The target is a VRR-NUC domain-containing protein from a marine sediment metagenome.

Target sequence: MSETQIVREIIRQLKKAGGDGYHVHGSTMQRAGEPDIDGSYPSSDGEWLHLKIEVKTATGVATLLQLYRLEEYRKRGYTTGVVRSWVDVLKLIRRANVNNTNHRR

Starting minibinder sequence: DDEAELDRLFAQASAVIDALEANGFDFNAYNSNPNYNPFAGDGGAASGHLSPRVRRLLRRFRRLLLRIFRARRKIRRLRRRARQ

The predicted pose of the binder on its target:
């Protein structure tokens, strides 16, 4: 499955779940290493998770700059990670939801 | 504190990114080549054309990024313990 096909599937699943997603194309005037998907997902507390996701094939490896960009966004409150499938996105979302629930206690 | 350390590490990493660009390192070529990995093997064949200065900056960037990951992992562990 190509990287583009994985991106499309993730965006389809985000929309199906009540969120949204956009493929950040390399032909735009964005910074080097910008994550592939800019997305949103409804949080368990009625808020939104804002996503910045780097997509790789099964054998693909994120570059150092790509990993740095993800950490940059995570510091700003985004839910971030390197994923190879929709299941990986769900793991990121589940982890983020658990953290948000505990912060409200 | 851990947040202040993270801020310092990001500031240092940002400066190294700027220095890499000032020394002609092409991040677009680096990011657009799925086989390009400056850490592959003994510094990687793809990095063999880089100047010694650019190679030093990349090593510094790698070290800073590893420290950022370590600091984030520590913050995550502390948050998990607070939940218990």
């Amino acid at each position: 499955m190509s990287e583009t096909q994985i991106v499309r599937e993730i965006i389809r699943q985000l929309k199906k779940a009540g969120g949204d997603g956009y493929h950040v194309h390399g032909s735009t005037m964005q910074r080097a290493g910008e994550p592939d998907i800019d997305g949103s997902y409804p949080s368990s507390d009625g808020e939104w998770l804002h996503l910045k996701i780097e997509v790789k094939t099964a054998t693909g490896v994120a570059t150092l700059l790509q990993l740095y960009r993800l950490e940059e966004y995570r510091k700003r409150g985004y839910t971030t990670g390197v994923v190879r499938s929709w299941v990986d996105v769900l793991k990121l979302i589940r982890r983020a939801n658990v953290n948000n629930t505990n912060h409200r206690r | 504190d851990d947040e202040a350390e993270l801020d310092r590490l990001f500031a240092q990493a940002s400066a190294v990114i700027d220095a890499l660009e000032a020394n002609g390192f092409d991040f677009n070529a680096y990011n657009s080549n799925p086989n390009y990995n400056p850490f592959a093997g003994d510094g990687g064949a793809a990095s063999g054309h880089l100047s010694p200065r650019v190679r030093r900056l990349l090593r510094r960037f790698r070290r800073l990024l590893l420290r950022i990951f370590r600091a984030r992992r520590k913050i995550r562990r502390l948050r998990r313990r607070a939940r218990q």

All structures and binding effects here are model predictions, and experiments might show something different.

Trial 1 makes the mutation F10L in the starting binder, our first parent, and is predicted to be deleterious. In helix 1, F10 lies against the target's Y68, E71, E72 and K75. With leucine, the binder cannot be placed reliably, so this parent may depend on the ring's broad surface.

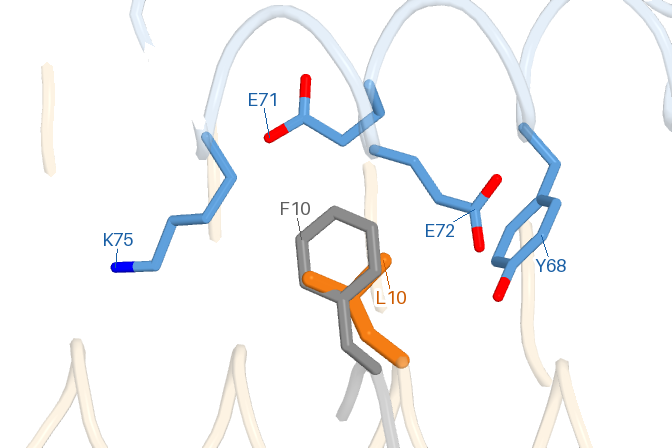
F10L beside target Y68, E71, E72 and K75, with the old side chain gray, the new one orange and target residues blue. Each close-up shows one of several predicted models, with close polar atoms joined by dashes; only those that persist from model to model count as bonds in the text.

Trial 2, S14L, is predicted to be strongly deleterious. S14, one turn further along helix 1, only grazes target Y68, and the variant has no dependable binding geometry. A bulky side chain probably crowds this spot.

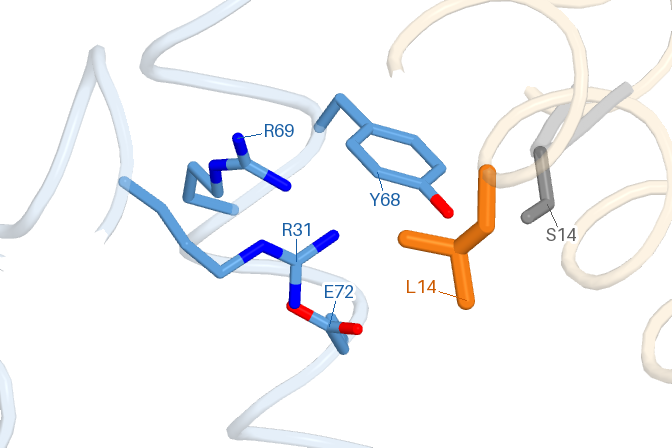
S14L with target R31, Y68, R69 and E72.

For L65R in trial 3, the prediction is strongly deleterious. The binder's L65, in helix 4, rests on target L64, L67 and Y68. Arginine leaves the docking uncertain, plausibly because burying a charge among nonpolar side chains is costly.

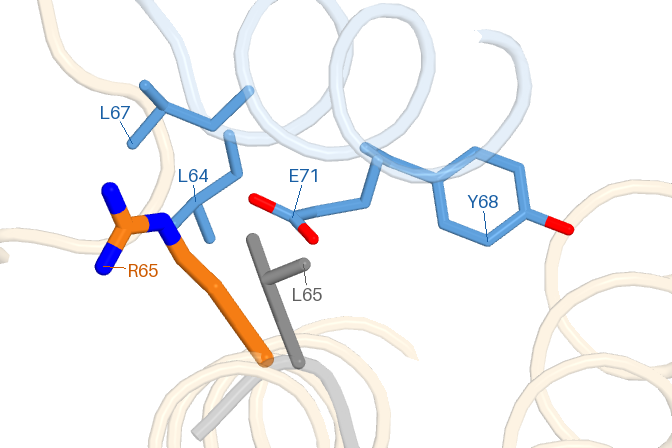
L65R laid onto the parent's pose, with target L64, L67, Y68 and E71.

Trial 4 tests F61A, which is predicted to be strongly deleterious. F61, also in helix 4, covers target L64, L65 and Y68. Alanine removes the whole ring and no reliable complex emerges, suggesting that F61 is a hydrophobic anchor.

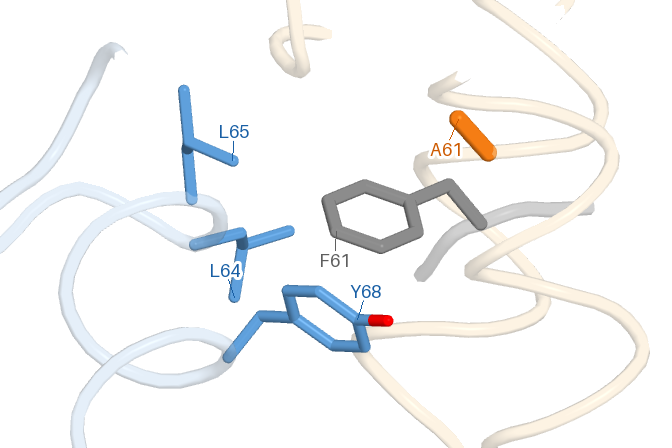
F61A with target L64, L65 and Y68.

Trial 5 pairs Y36Q with L65V and is predicted to be beneficial. In helix 2, Y36 has no lasting target contact, while Q36 brushes target T63. V65 stays nonpolar and keeps target L64 and Y68 but gives up L67, and the binder's Y30 stops resting on target T63. These contacts offer no clear reason for the gain, and neither mutation can be credited alone. Both enter the parent.

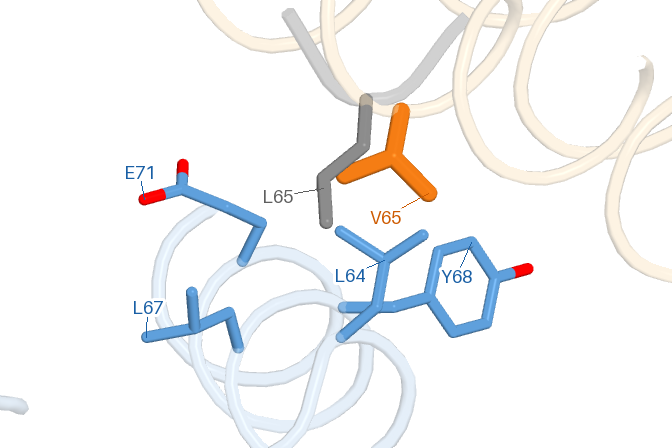
L65V with target L64, L67, Y68 and E71.

In trial 6, S14M together with Q36Y is predicted to be strongly deleterious. The replaced residues touch the target only lightly, S14 at Y68 and Q36 at T63, yet the variant cannot be docked with confidence. Methionine may crowd the site much as leucine seems to, though the restored tyrosine could share the blame.

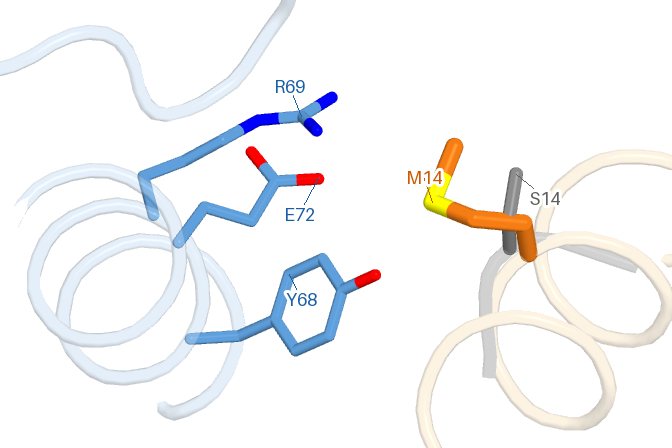
S14M laid onto the parent's pose, with target Y68, R69 and E72.

Trial 7 combines F10Y, R72W and R83H, with a strongly deleterious predicted effect. In this parent, F10 adds a backbone hydrogen bond with target Y68 to its packing. In helix 4, R72 forms a salt bridge with target E71 and lies against target R74, while R83 meets target N102. The variant's placement is unreliable. Tryptophan cannot make that salt bridge and tyrosine adds a hydroxyl to accommodate, but the effects cannot be separated.

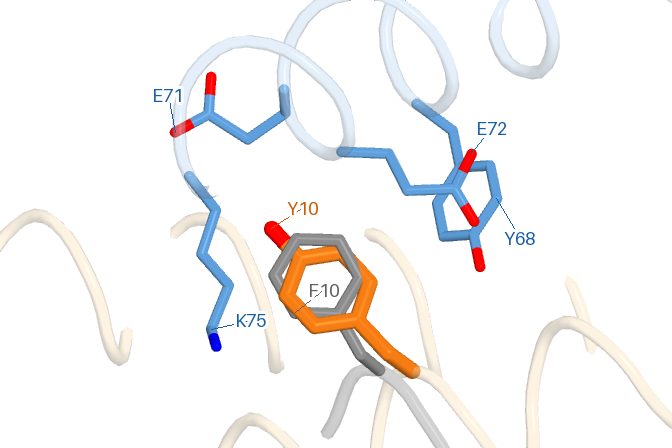
F10Y with target Y68, E71, E72 and K75.

Trial 8, F10I with Q36Y, is predicted to be deleterious. I10 retains the hydrogen bond and its packing with target Y68 and K75, but loses E71 and E72. Y36 gives up the light touch on target T63. The binder's V65 also leaves target Y68, and its F69 leaves target E71. Binder E3 gains a salt bridge with target K75, while binder R79 nears the like-charged target R74. Thinner packing along the target helix may explain the decline.

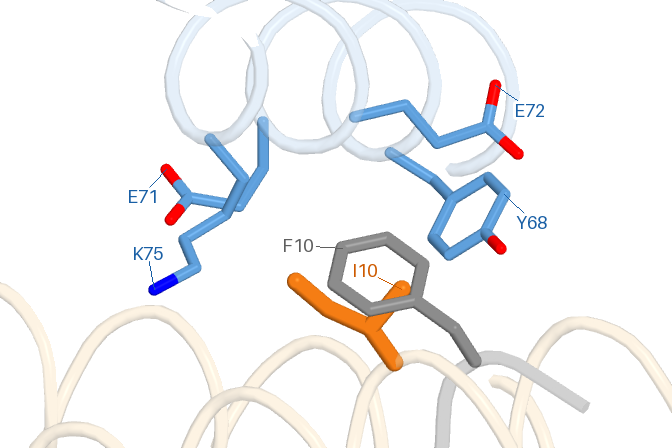
F10I with target Y68, E71, E72 and K75.

A beneficial effect is predicted for F39D in trial 9. This loop residue touches target L64 in the starting design, but in the current parent neither phenylalanine nor aspartate holds a steady contact. The contacts therefore do not explain the gain, although an exposed loop often suits a charged residue. D39 is carried forward.

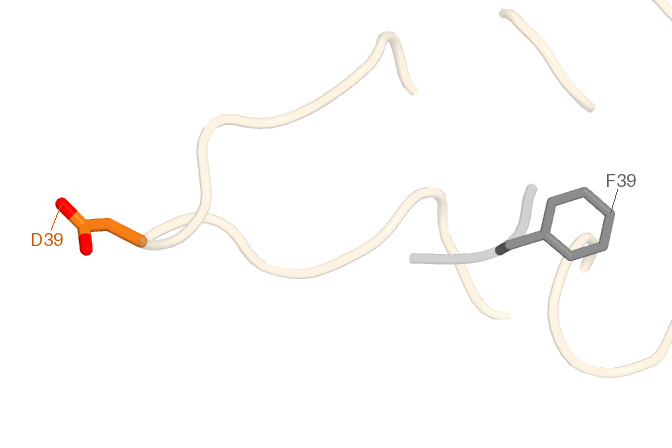
F39D, with the old binder laid onto the new pose and no target residue near enough to draw.

Trial 10, N31L, is predicted to be deleterious. Both side chains sit against target T63 from helix 2, so the contacts show no obvious loss. Asparagine hydrogen-bonds to T63 in the starting design, hinting that a polar group suits this neighbor better.

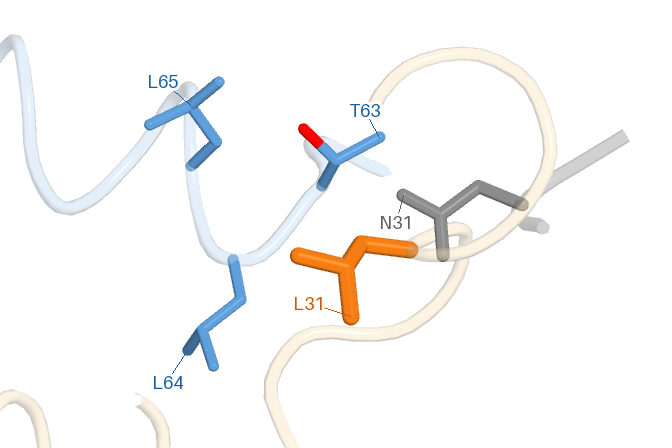
N31L, with the old binder laid onto the new pose, beside target T63, L64 and L65.

Trial 11 brings together P34K, R62K, F69I and A71V, and the set is predicted to be beneficial. Binder positions 34, in helix 2, and 71, in helix 4, have no stable target contact before or after. K62 rests on target L64 as arginine does. Where F69 reaches target L64, L67 and E71, the smaller I69 keeps only E71, which the binder's I68 now also meets. Helix 4 may seat better, but no single cause is isolated. All four mutations join the parent.

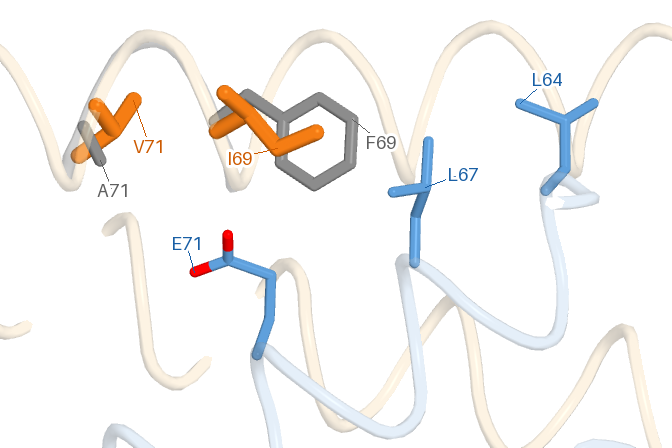
F69I and A71V with target L64, L67 and E71.

The pair in trial 12, F10V and S14A, is predicted to be strongly deleterious. V10 keeps only its packing with target Y68, losing the hydrogen bond along with E71, E72 and K75. A14 skims target Y68 just as serine does. The binder's V65 and I68 come away from target Y68, and its I69 from target E71. New salt bridges from binder E3 to target R74 and K75, and a contact from binder N28 to target A32, apparently cannot compensate. Valine may be too short here, though it is not tested alone.

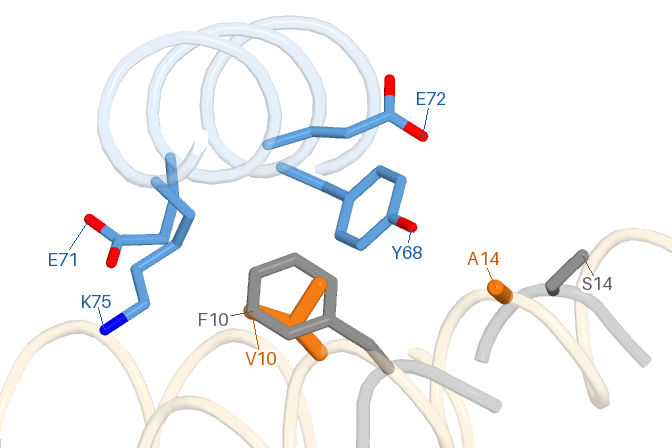
F10V and S14A with target Y68, E71, E72 and K75.

Trial 13 introduces A13E, predicted to be strongly deleterious. A13 in helix 1 sits against target Y68, and with glutamate no trustworthy arrangement is found. A longer, charged side chain probably fits poorly against that ring.

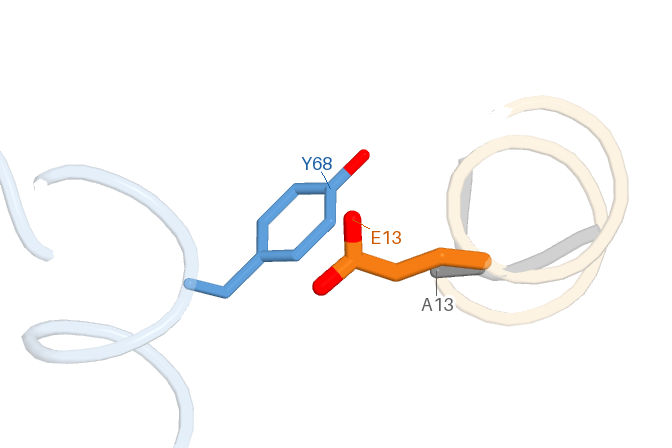
A13E laid onto the parent's pose, with target Y68.

In trial 14, F10L, A29T and R76E are together predicted to be beneficial. L10 keeps the backbone hydrogen bond with target Y68 and the packing with Y68, E71 and K75, losing only E72. Position 29 in helix 2 still makes no steady target contact. In helix 4, R76 lies against the like-charged target R95, whereas E76 lightly touches target R74, which may relieve repulsion. Binder E3 gains a salt bridge with target K75, binder I17 reaches target L65 and binder I69 reaches target L67, while binder V65 leaves target Y68.

All three mutations are kept. Since F10L alone is predicted to be deleterious in trial 1, its effect may depend on the background, or its companions may outweigh a cost.

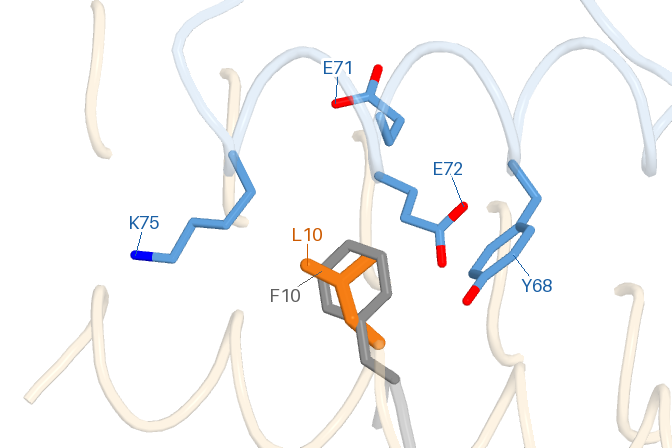
F10L with target Y68, E71, E72 and K75.

Trial 15 makes L10M, F27L, I68L and R79H, a combination predicted to be strongly deleterious. M10 trades target K75 for E72 and loses the hydrogen bond. In helix 2, F27's packing with target L65 fades to glancing contacts with target A32 and L65. Binder I68 lies against target Y68 and E71, but leucine only grazes Y68, and H79 loses arginine's faint contact with target H103. The binder's E3 salt bridge also goes, as do its contacts from I17 to target L65 and I69 to target E71. Binder L6 and L66 newly reach target E71 and L64, respectively, but the fit seems looser overall, and no one mutation can be blamed.

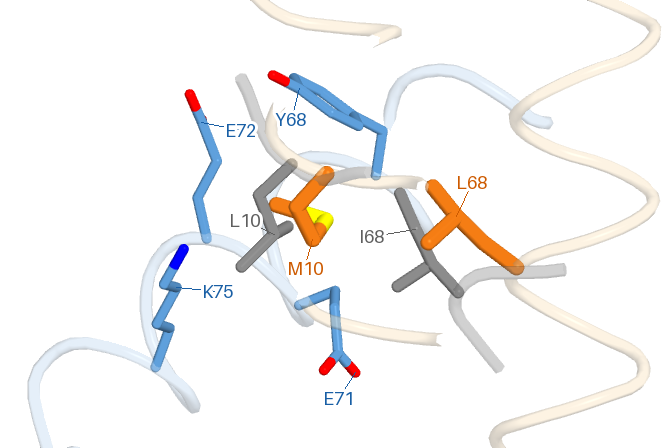
L10M and I68L with target Y68, E71, E72 and K75.

R83N, in trial 16, is predicted to be neutral. Both residues rest on target N102 at the end of helix 4, suggesting that the charge matters little there. The parent stands.

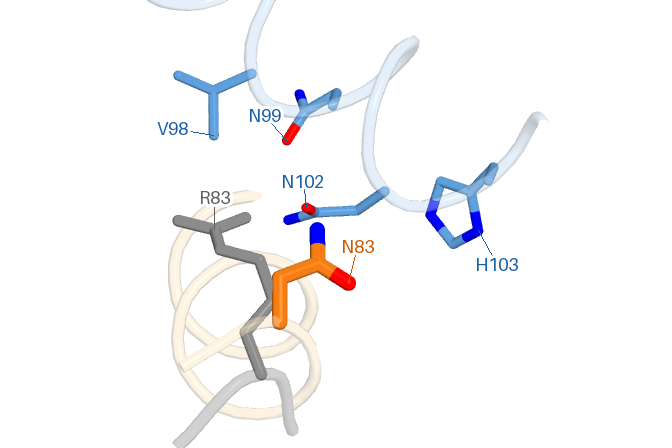
R83N with target V98, N99, N102 and H103.

The best design is that of trial 14, which is predicted to be a large improvement on the start and has a confidently modelled interface. It carries F10L, A29T, P34K, Y36Q, F39D, R62K, L65V, F69I, A71V and R76E.

Final sequence: DDEAELDRLLAQASAVIDALEANGFDFNTYNSNKNQNPDAGDGGAASGHLSPRVRRLLRRFKRLVLRIIRVRRKIERLRRRARQ

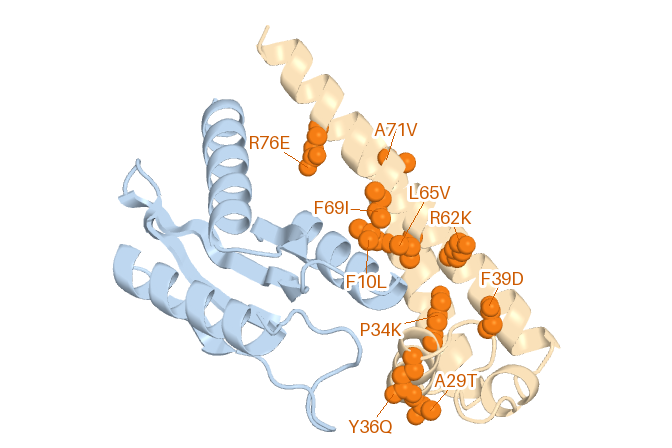
The final complex, with the target pale blue, the binder pale orange and side chains that differ from the start as orange spheres.

The predictions favor a binder that covers target L64, L65, L67 and Y68 with nonpolar side chains. On the binder, that means an aromatic ring at 61, a hydrophobic residue at 65 and leucine or phenylalanine at 10, depending on background, supported by I17, F27, I68 and I69. Small residues are favored at binder positions 13 and 14, beside target Y68, and asparagine over leucine at 31, beside target T63.

Around this core, the favored design pairs binder E3 and D7 with target K75, and binder R72 with target E71, although the salt bridges are never tested alone. Aspartate is preferred to phenylalanine at binder position 39, and 83 accepts arginine or asparagine. The predictions argue against charge at binder positions 13 and 65, bulk at 14 and removal of the ring at 61, and more tentatively against isoleucine or valine at 10 and positive charge at 76.